Substitutions in a minibinder against RNA polymerase subunit sigma-70

The target is RNA polymerase subunit sigma-70 from Bacillales.

Target sequence: MEMDEVIARVKNGEEHYFAHVIKHYEQKVFSTVLRIVRNRTVAEDIVQDIFIKVYYSLHKYKKTGSFNAWLYRIVVNNCFDHLRKHKYQTTPIDIEVTDSRFPEKILLLREKNEQLEQLLQQLDETEYFVLLLKYVNGLSYDEIGHVLQISLNDVRNKLHRSKRKLRSIGTTKGGFYYEM

Starting binder: MFRKKFEELEKRLEELFEKGNYNAVLVSQIDFFDILSEHEDDPEAKELLEELNDLFEKYIEKIEEKR

Co-folded model of the target and the binder:
């Protein structure tokens, strides 16, 4: 059964079909959320909130758009809301951390992800989300534009910059020969 | 035949990952995405785009687990 048909049935009152929506999207939504918030327990809570919001907002979804774009807009908004609250809950401890520029213990706890974090830290937040939405979540440029509320040209430019940054990290110094 | 090229990509990714060439692991997949996207009307290419989404995520996770 196609996802568009499943959604239509749920909107017509056959609410037990919503389990198919959850089953179809659950793992990819969870991995996307987990990658952003980097805490399994928090990610589980956010994913639960997302699907509750999707269920109660489904009547607002218009088939003229993309369900993927509509869904991932809810996902991204919930992740942004969490990140803002996380900043407030972490005392912006003026960490006058004596012997380092940052809380050294936090940095040490994260060092096993160092290679990917260095790779992705060169990307600004929008470049990072565009990359993930495109290559992990399989969204089109137009769909990404709807999710992030930016123009198609902005999506294209952000993706171009993210690719360029990824290539520059792995390029041999100078880039003097590329076999072609 | 896109399926055969996809299988060759998978083998190449394993080699790149073992050598620690993580940027190349990601960039090679991005390049293959671009090739497949030019053939969206081909059912095989469309199916492989979805598989490549999962493969891209798999390698992001593998890179995150390494030091």
């Amino acid at each position: 059964m196609e996802m568009d048909e499943v959604i239509a049935r749920v909107k017509n009152g056959e609410e037990h079909y919503f389990a198919h929506v959850i089953k179809h999207y659950e793992q990819k939504v969870f991995s996307t959320v987990l990658r952003i918030v980097r805490n399994r327990t928090v990610a589980e809570d956010i994913v639960q909130d997302i699907f509750i919001k999707v269920y109660y907002s489904l009547h607002k979804y218009k088939k003229t758009g993309s369900f993927n774009a509509w869904l991932y807009r809810i996902v991204v908004n919930n992740c942004f809301d969490h990140l803002r609250k996380h900043k407030y809950q972490t005392t912006p401890i003026d960490i006058e951390v004596t012997d380092s520029r940052f809380p050294e213990k936090i940095l040490l706890l994260r060092e096993k992800n160092e290679q990917l974090e260095q790779l992705l830290q060169q990307l600004d937040e929008t470049e990072y989300f565009v990359l993930l939405l495109k290559y992990v979540n399989g969204l089109s440029y137009d769909e990404i534009g709807h999710v992030l509320q930016i123009s198609l040209n902005d999506v294209r430019n952000k993706l171009h910059r993210s690719k360029r940054k990824l290539r520059s990290i792995g390029t041999t110094k100078g880039g003097f020969y590329y076999e072609m | 035949m896109f399926r055969k090229k996809f299988e060759e990509l998978e083998k190449r990714l394993e080699e790149l990952f073992e050598k620690g060439n993580y940027n190349a692991v990601l960039v090679s997949q991005i390049d293959f995405f671009d090739i497949l996207s030019e053939h969206e009307d081909d059912p095989e290419a469309k199916e492989l785009l979805e598989e490549l989404n999962d493969l891209f995520e798999k390698y992001i996770e593998k890179i995150e687990e390494k030091r």

All structures and binding effects described here, however reasonable they seem, are computed predictions and have not been measured.

The template, meaning the best design so far, is initially the starting binder. How do L52F and N53D, in its helix 3, affect binding?

Prediction: Binding is much weaker, and the variant cannot be placed reliably on the target. In the template, L52 grazes target Y135, while N53 hydrogen-bonds to that residue's backbone and rests against target V136. Aspartate lacks asparagine's hydrogen-bond donor and phenylalanine needs more room than leucine, so either substitution could be responsible.

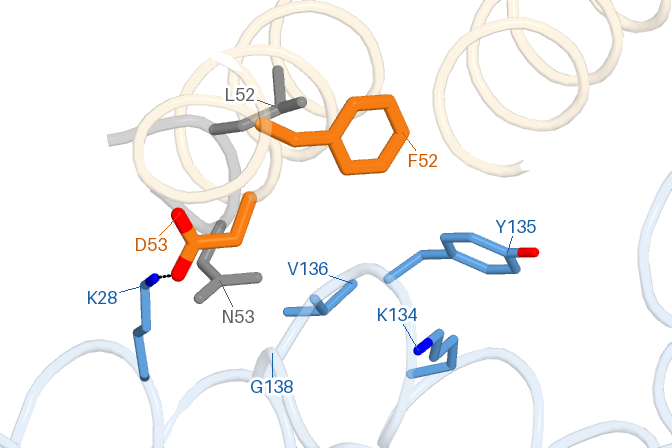
Binder N53D and L52F near target Y135 and V136, with old side chains gray, new ones orange and target residues blue. Each close-up shows one of several predicted models, with close polar atoms joined by dashes; the text goes by what most predictions agree on, which may be fewer bonds.

What does S28A do in the binder's helix 2?

Prediction: Binding is improved. Neither serine nor alanine makes a lasting target contact here, so the benefit may come from alanine's greater preference for helices. Elsewhere, binder D34 gains a hydrogen bond to target Y135, and binder I63 moves from target L116 to L119. This variant becomes the template.

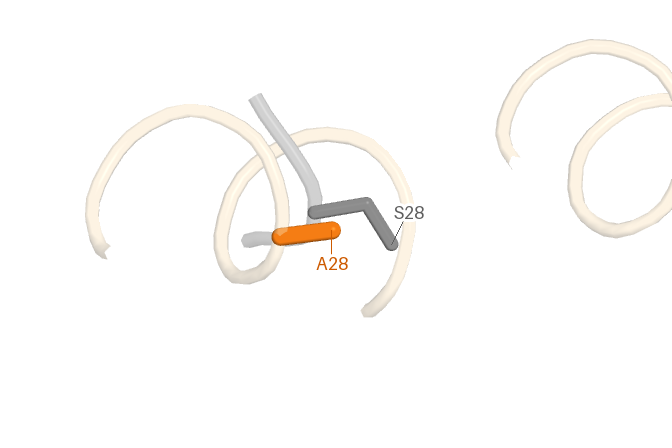
Binder S28A, with no target residue near enough to be drawn.

What happens when E57D shortens an acidic side chain in helix 3?

Prediction: The variant is a far poorer predicted binder, with no dependable binding position. Binder E57 forms a salt bridge with target R35, hydrogen-bonds to target S31 and lies against target V136. Aspartate keeps the charge but, in this template, may not reach those partners.

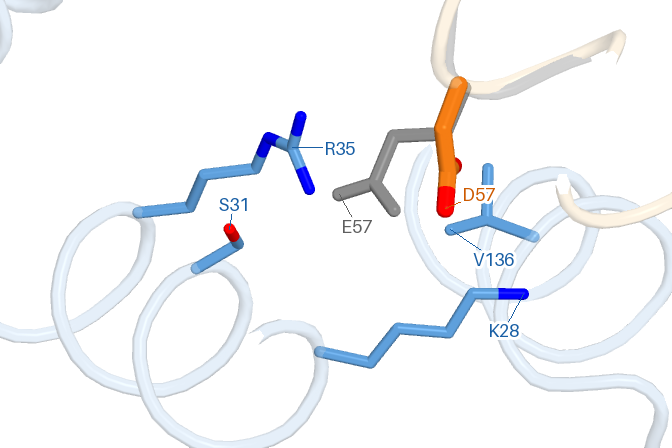
Binder E57D overlaid on the template's pose, with target K28, S31, R35 and V136.

How does the binder respond to S37E in helix 2 together with E65N in helix 3?

Prediction: Binding is stronger. Neither original residue has a steady partner, whereas E37 forms a salt bridge with target K134 and N65 brushes target K112. Binder Y22 also settles against target Q115, while the D34 hydrogen bond and I63 contact gained with S28A disappear. The new charge pair is a plausible cause, though neither substitution is tested alone. Both pass into the template.

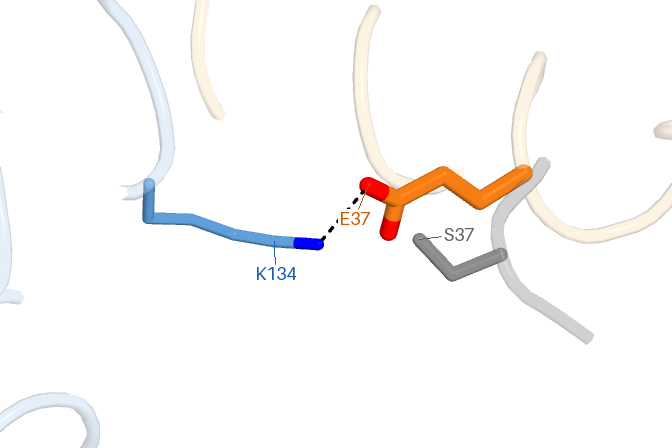
Binder S37E beside target K134.

What is the effect of F56A, which removes an aromatic ring from helix 3?

Prediction: The substitution is predicted to impair binding severely. Binder F56 nestles against target L131, Y135 and V136, while alanine only skims the latter two. Binder E57 also loses its salt bridge to target R35, although binder N23 gains contact with target L119. The ring probably fills a hydrophobic patch that a methyl group cannot cover.

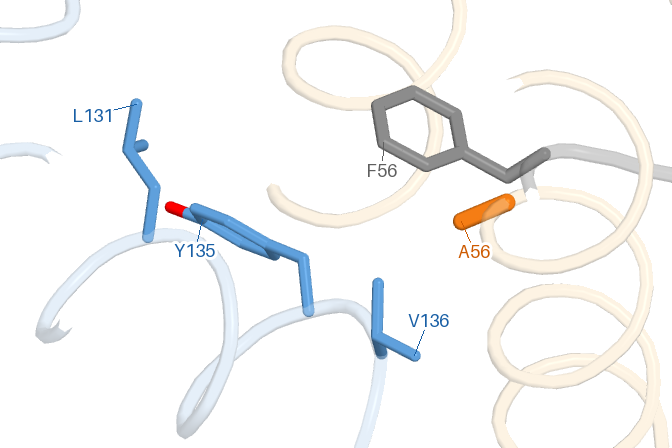
Binder F56A with target L131, Y135 and V136.

What follows from combining K4E in helix 1, I30M in helix 2 and K66A in the terminal loop?

Prediction: Binding is essentially unchanged, and the template stays. Position 4 lies away from the interface. M30 keeps isoleucine's contacts with target Y135 and K163 and adds L131, suggesting room for another hydrophobic shape. A66 exchanges lysine's slight contacts with target K112 and N113 for a backbone hydrogen bond to target Q115. Further contacts appear, including a salt bridge from binder D31 to target K163, without a net benefit.

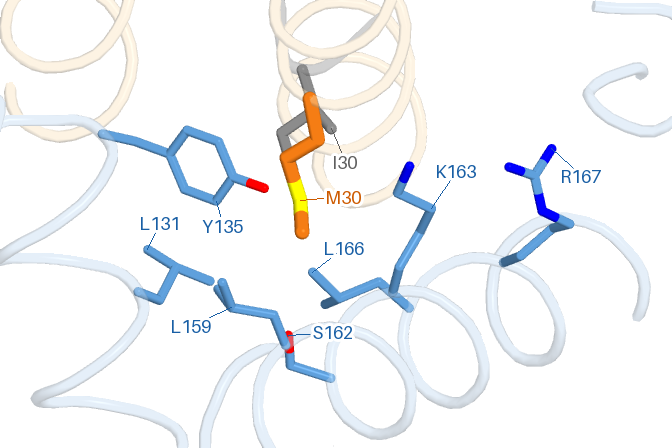
Binder I30M among target residues including L131, Y135 and K163.

How does a variant with D34S and E37R in helix 2 and F56I in helix 3 compare?

Prediction: Binding is greatly reduced, and no reliable complex emerges. D34S removes the acid paired with target K163, E37R puts a positive charge opposite target K134, and F56I takes the ring away from target L131, Y135 and V136. Each could be harmful, but their effects cannot be separated.

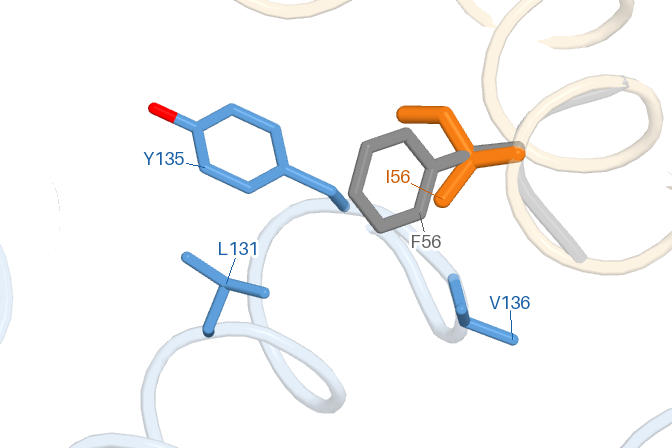
Binder F56I overlaid on the template's pose, with target L131, Y135 and V136.

What does I60R do in helix 3?

Prediction: It is predicted to diminish binding sharply, leaving the binder's placement uncertain. Binder I60 lightly touches target R35, Y128 and L132. Arginine would bring a long, positive side chain into partly hydrophobic surroundings next to another arginine, so repulsion or crowding is a likely explanation.

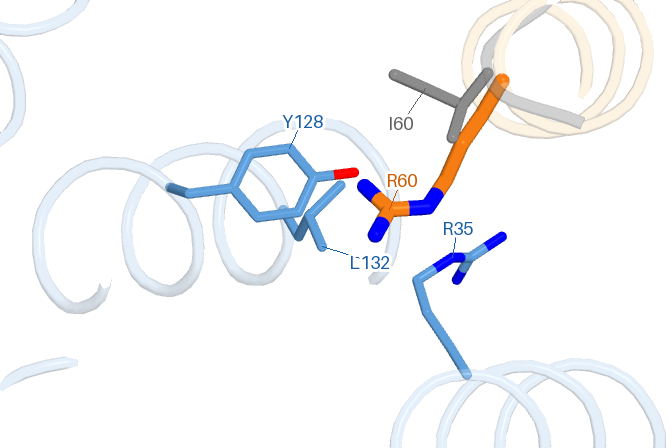
Binder I60R overlaid on the template's pose, with target R35, Y128 and L132.

Farther along helix 3, what is the effect of I63F?

Prediction: Binding is weaker. Binder I63 only grazes target N113 and L116, whereas phenylalanine sits firmly against L116, and binder D34 regains its hydrogen bond to target Y135. These added contacts do not explain the decline.

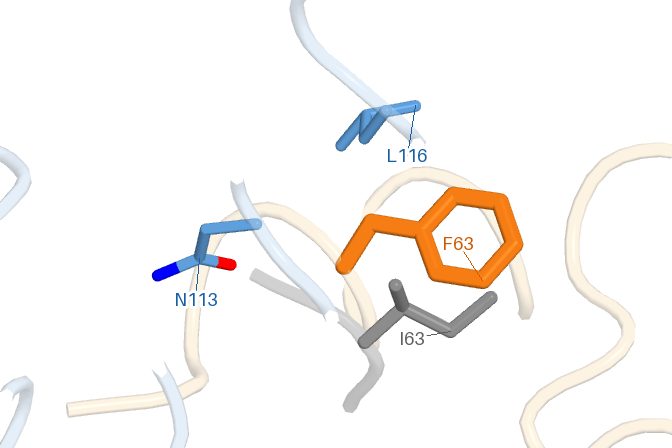
Binder I63F beside target N113 and L116.

How do three conservative substitutions in helix 2, Y22F, D31E and E37D, act together?

Prediction: They make a much poorer predicted binder. Yet F22 still rests on target Q115, E31 still pairs with target R167, and D37 still pairs with target K134. Binder I60 even gains closer contact with target R35. The contacts leave the loss unexplained, though the altered lengths of the acids might strain their salt bridges.

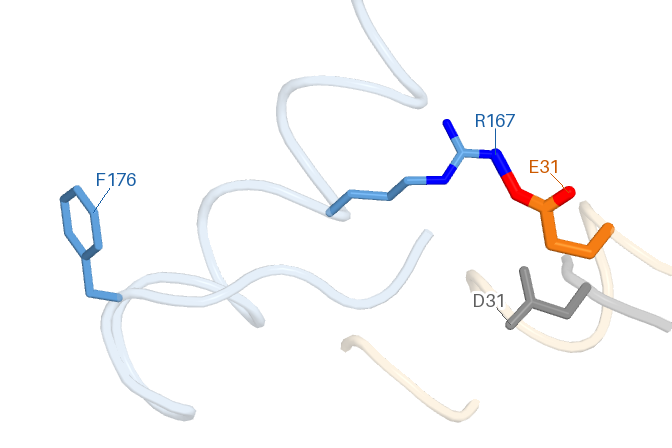
Binder D31E with target R167 and F176.

What happens with D31I and F33M, also in helix 2?

Prediction: Binding is far weaker, and the variant finds no convincing position. Isoleucine cannot replace the salt bridge from binder D31 to target R167, and methionine lacks the flat ring that binder F33 presents to target Y135. Either loss, or both, may account for the result.

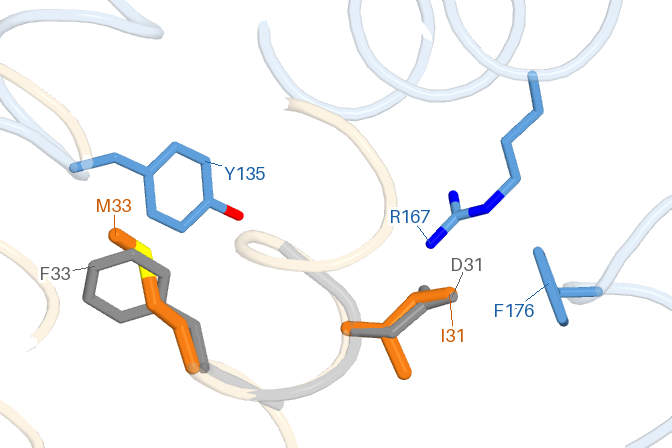
Binder D31I and F33M overlaid on the template's pose, with target Y135, R167 and F176.

What is the result of combining E57D and I60L in helix 3 with K66A in the terminal loop?

Prediction: The combination is predicted to boost binding. The binder shifts on the target, and D57 keeps the S31 hydrogen bond, R35 salt bridge and V136 contact that glutamate makes. It gives up target K28 but adds a hydrogen bond to R35 involving the backbone. L60 rests against target R35, which isoleucine only brushes, while A66 lightly touches target K112 and Q115 instead of K112 and N113.

E57D alone is strongly unfavorable in an earlier template, so its effect appears to depend on context. The shift may bring the shorter acid within reach, but no single substitution can be credited. All three enter the template.

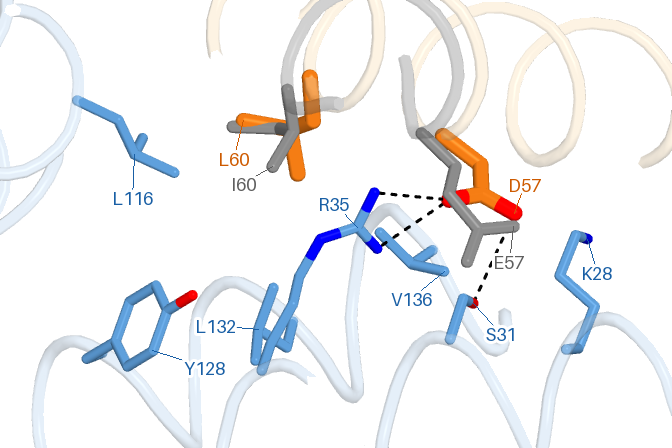
Binder E57D and I60L among target residues including K28, S31, R35 and V136.

What does neutralizing a helix 3 charge with E64Q do?

Prediction: Binding is about the same, and the template is retained. Binder E64 forms a salt bridge with target R35 and lies against target L116, whereas glutamine merely grazes R35. This bridge seems dispensable, perhaps because binder D57 already pairs with that arginine.

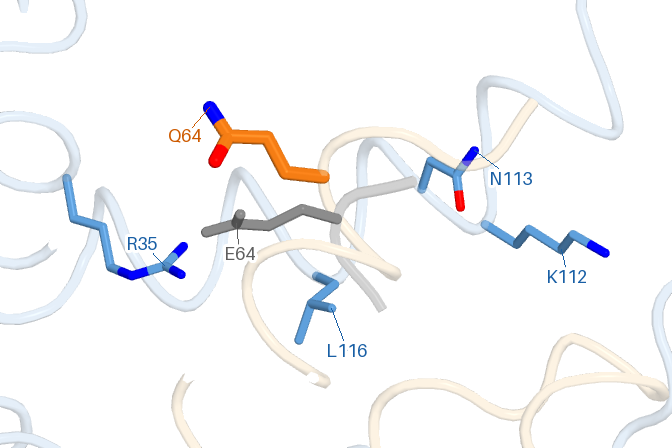
Binder E64Q near target R35 and L116.

How does the binder fare with Y22P and L26R in helix 2 and I63K in helix 3?

Prediction: Binding is drastically reduced, with no trustworthy arrangement of the complex. The original contacts are slight: Y22 and I63 with target Q115, and L26 with target L119 and L166. However, proline can distort a helix, and the new positive charges replace hydrophobic side chains near target leucines. Any of these could contribute.

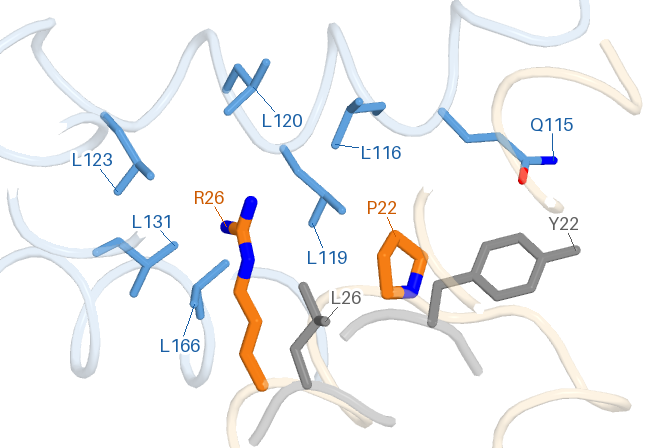
Binder L26R and Y22P overlaid on the template's pose, with target residues including Q115, L119 and L166.

What does enlarging the ring with Y22W do in helix 2?

Prediction: Binding shows little change, so tyrosine stays. Both rings only skim target Q115, and the larger one apparently finds nothing more to grip.

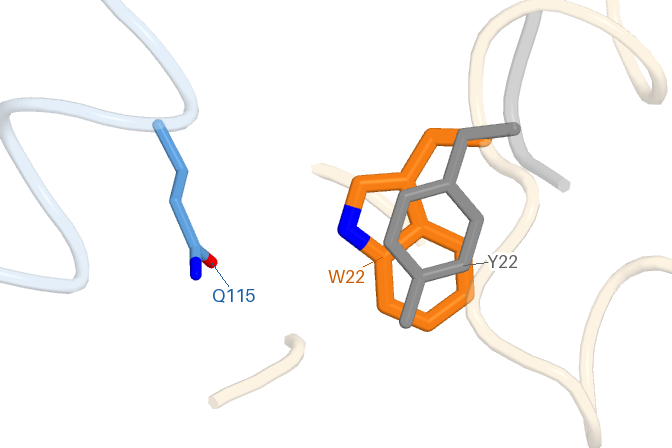
Binder Y22W beside target Q115.

What happens when L52A trims a side chain in helix 3?

Prediction: The variant is about as good a predicted binder as the template, which is kept. Leucine's faint contact with target Y135 disappears, while binder V27 gains contact with target Y177. Position 52 seems to contribute little to the interface.

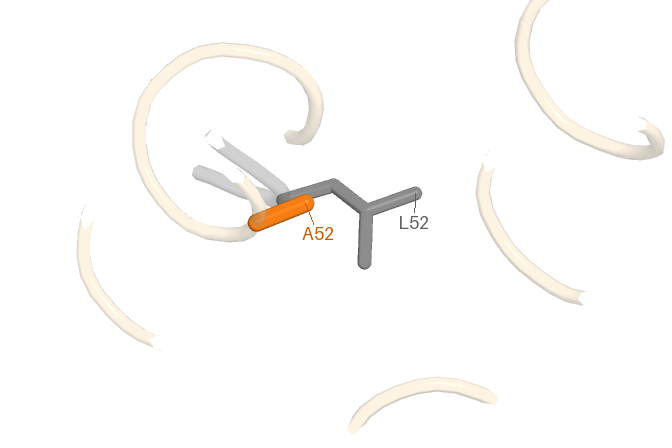
Binder L52A, with no target residue close enough to be shown.

What comes of E61D, E64V and N65S together in helix 3?

Prediction: Binding is effectively unchanged, and the substitutions are not adopted. The binder shifts, and D61 forms a salt bridge with target R35, which E61 only grazes. V64 loses glutamate's contacts with target R35 and L116 and brushes N113 and Q115 instead. Position 65 moves its slight contact from target K112 to Q115, and binder K5 and I35 meet target M180 and Y178, respectively. The new salt bridge may simply offset the lost one.

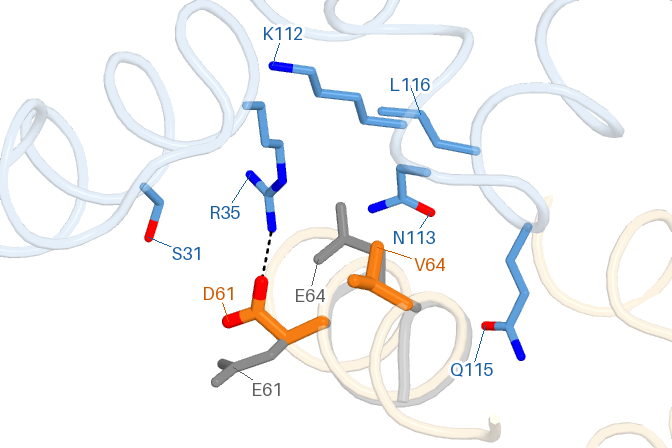
Binder E64V and E61D among target residues including R35, N113, Q115 and L116.

The best design overall carries S28A, S37E, E57D, I60L, E65N and K66A. Its predicted binding is much stronger than the starting binder's, and its interface is modelled with confidence.

Final binder: MFRKKFEELEKRLEELFEKGNYNAVLVAQIDFFDILEEHEDDPEAKELLEELNDLFDKYLEKIENAR

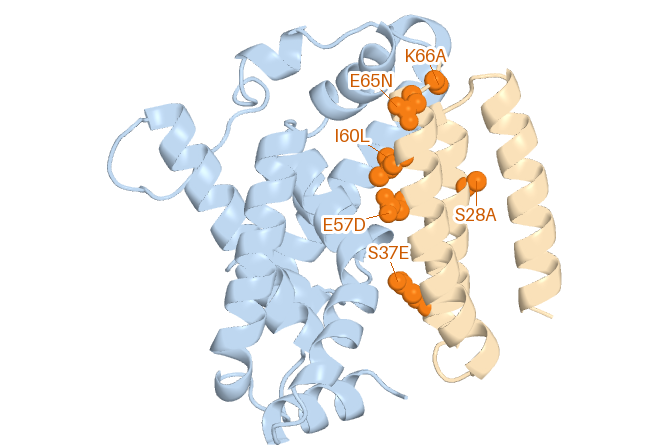
The whole final complex, with the target pale blue, the binder pale orange and side chains that differ from the start as orange spheres.

The predictions favor a hydrophobic center around target Y135 and V136, supplied by binder I30, F33 and F56, with the clearest evidence for a large ring at 56. Beside it, binder N53 hydrogen-bonds to the backbone of target Y135. Binder N23 does the same with target L166, against which binder V27 also rests.

Around this center, the predictions favor acids facing the target's basic residues: binder D31 with R167, D34 with K163, E37 with K134, D54 with K28 and D57 with R35. Aspartate at 57 is favored only in the combination that includes leucine at 60 and alanine at 66. Alanine is preferred to serine at binder position 28, while tryptophan at 22, alanine at 52 and glutamine at 64 are tolerated.

The predictions argue against alanine at binder position 56, arginine at 60 and phenylalanine at 63. Less certainly, because the substitutions come in groups, they also discourage removing or resizing the helix 2 acids, replacing N53 or F33, and introducing proline at 22 or positive charges at 26 and 63.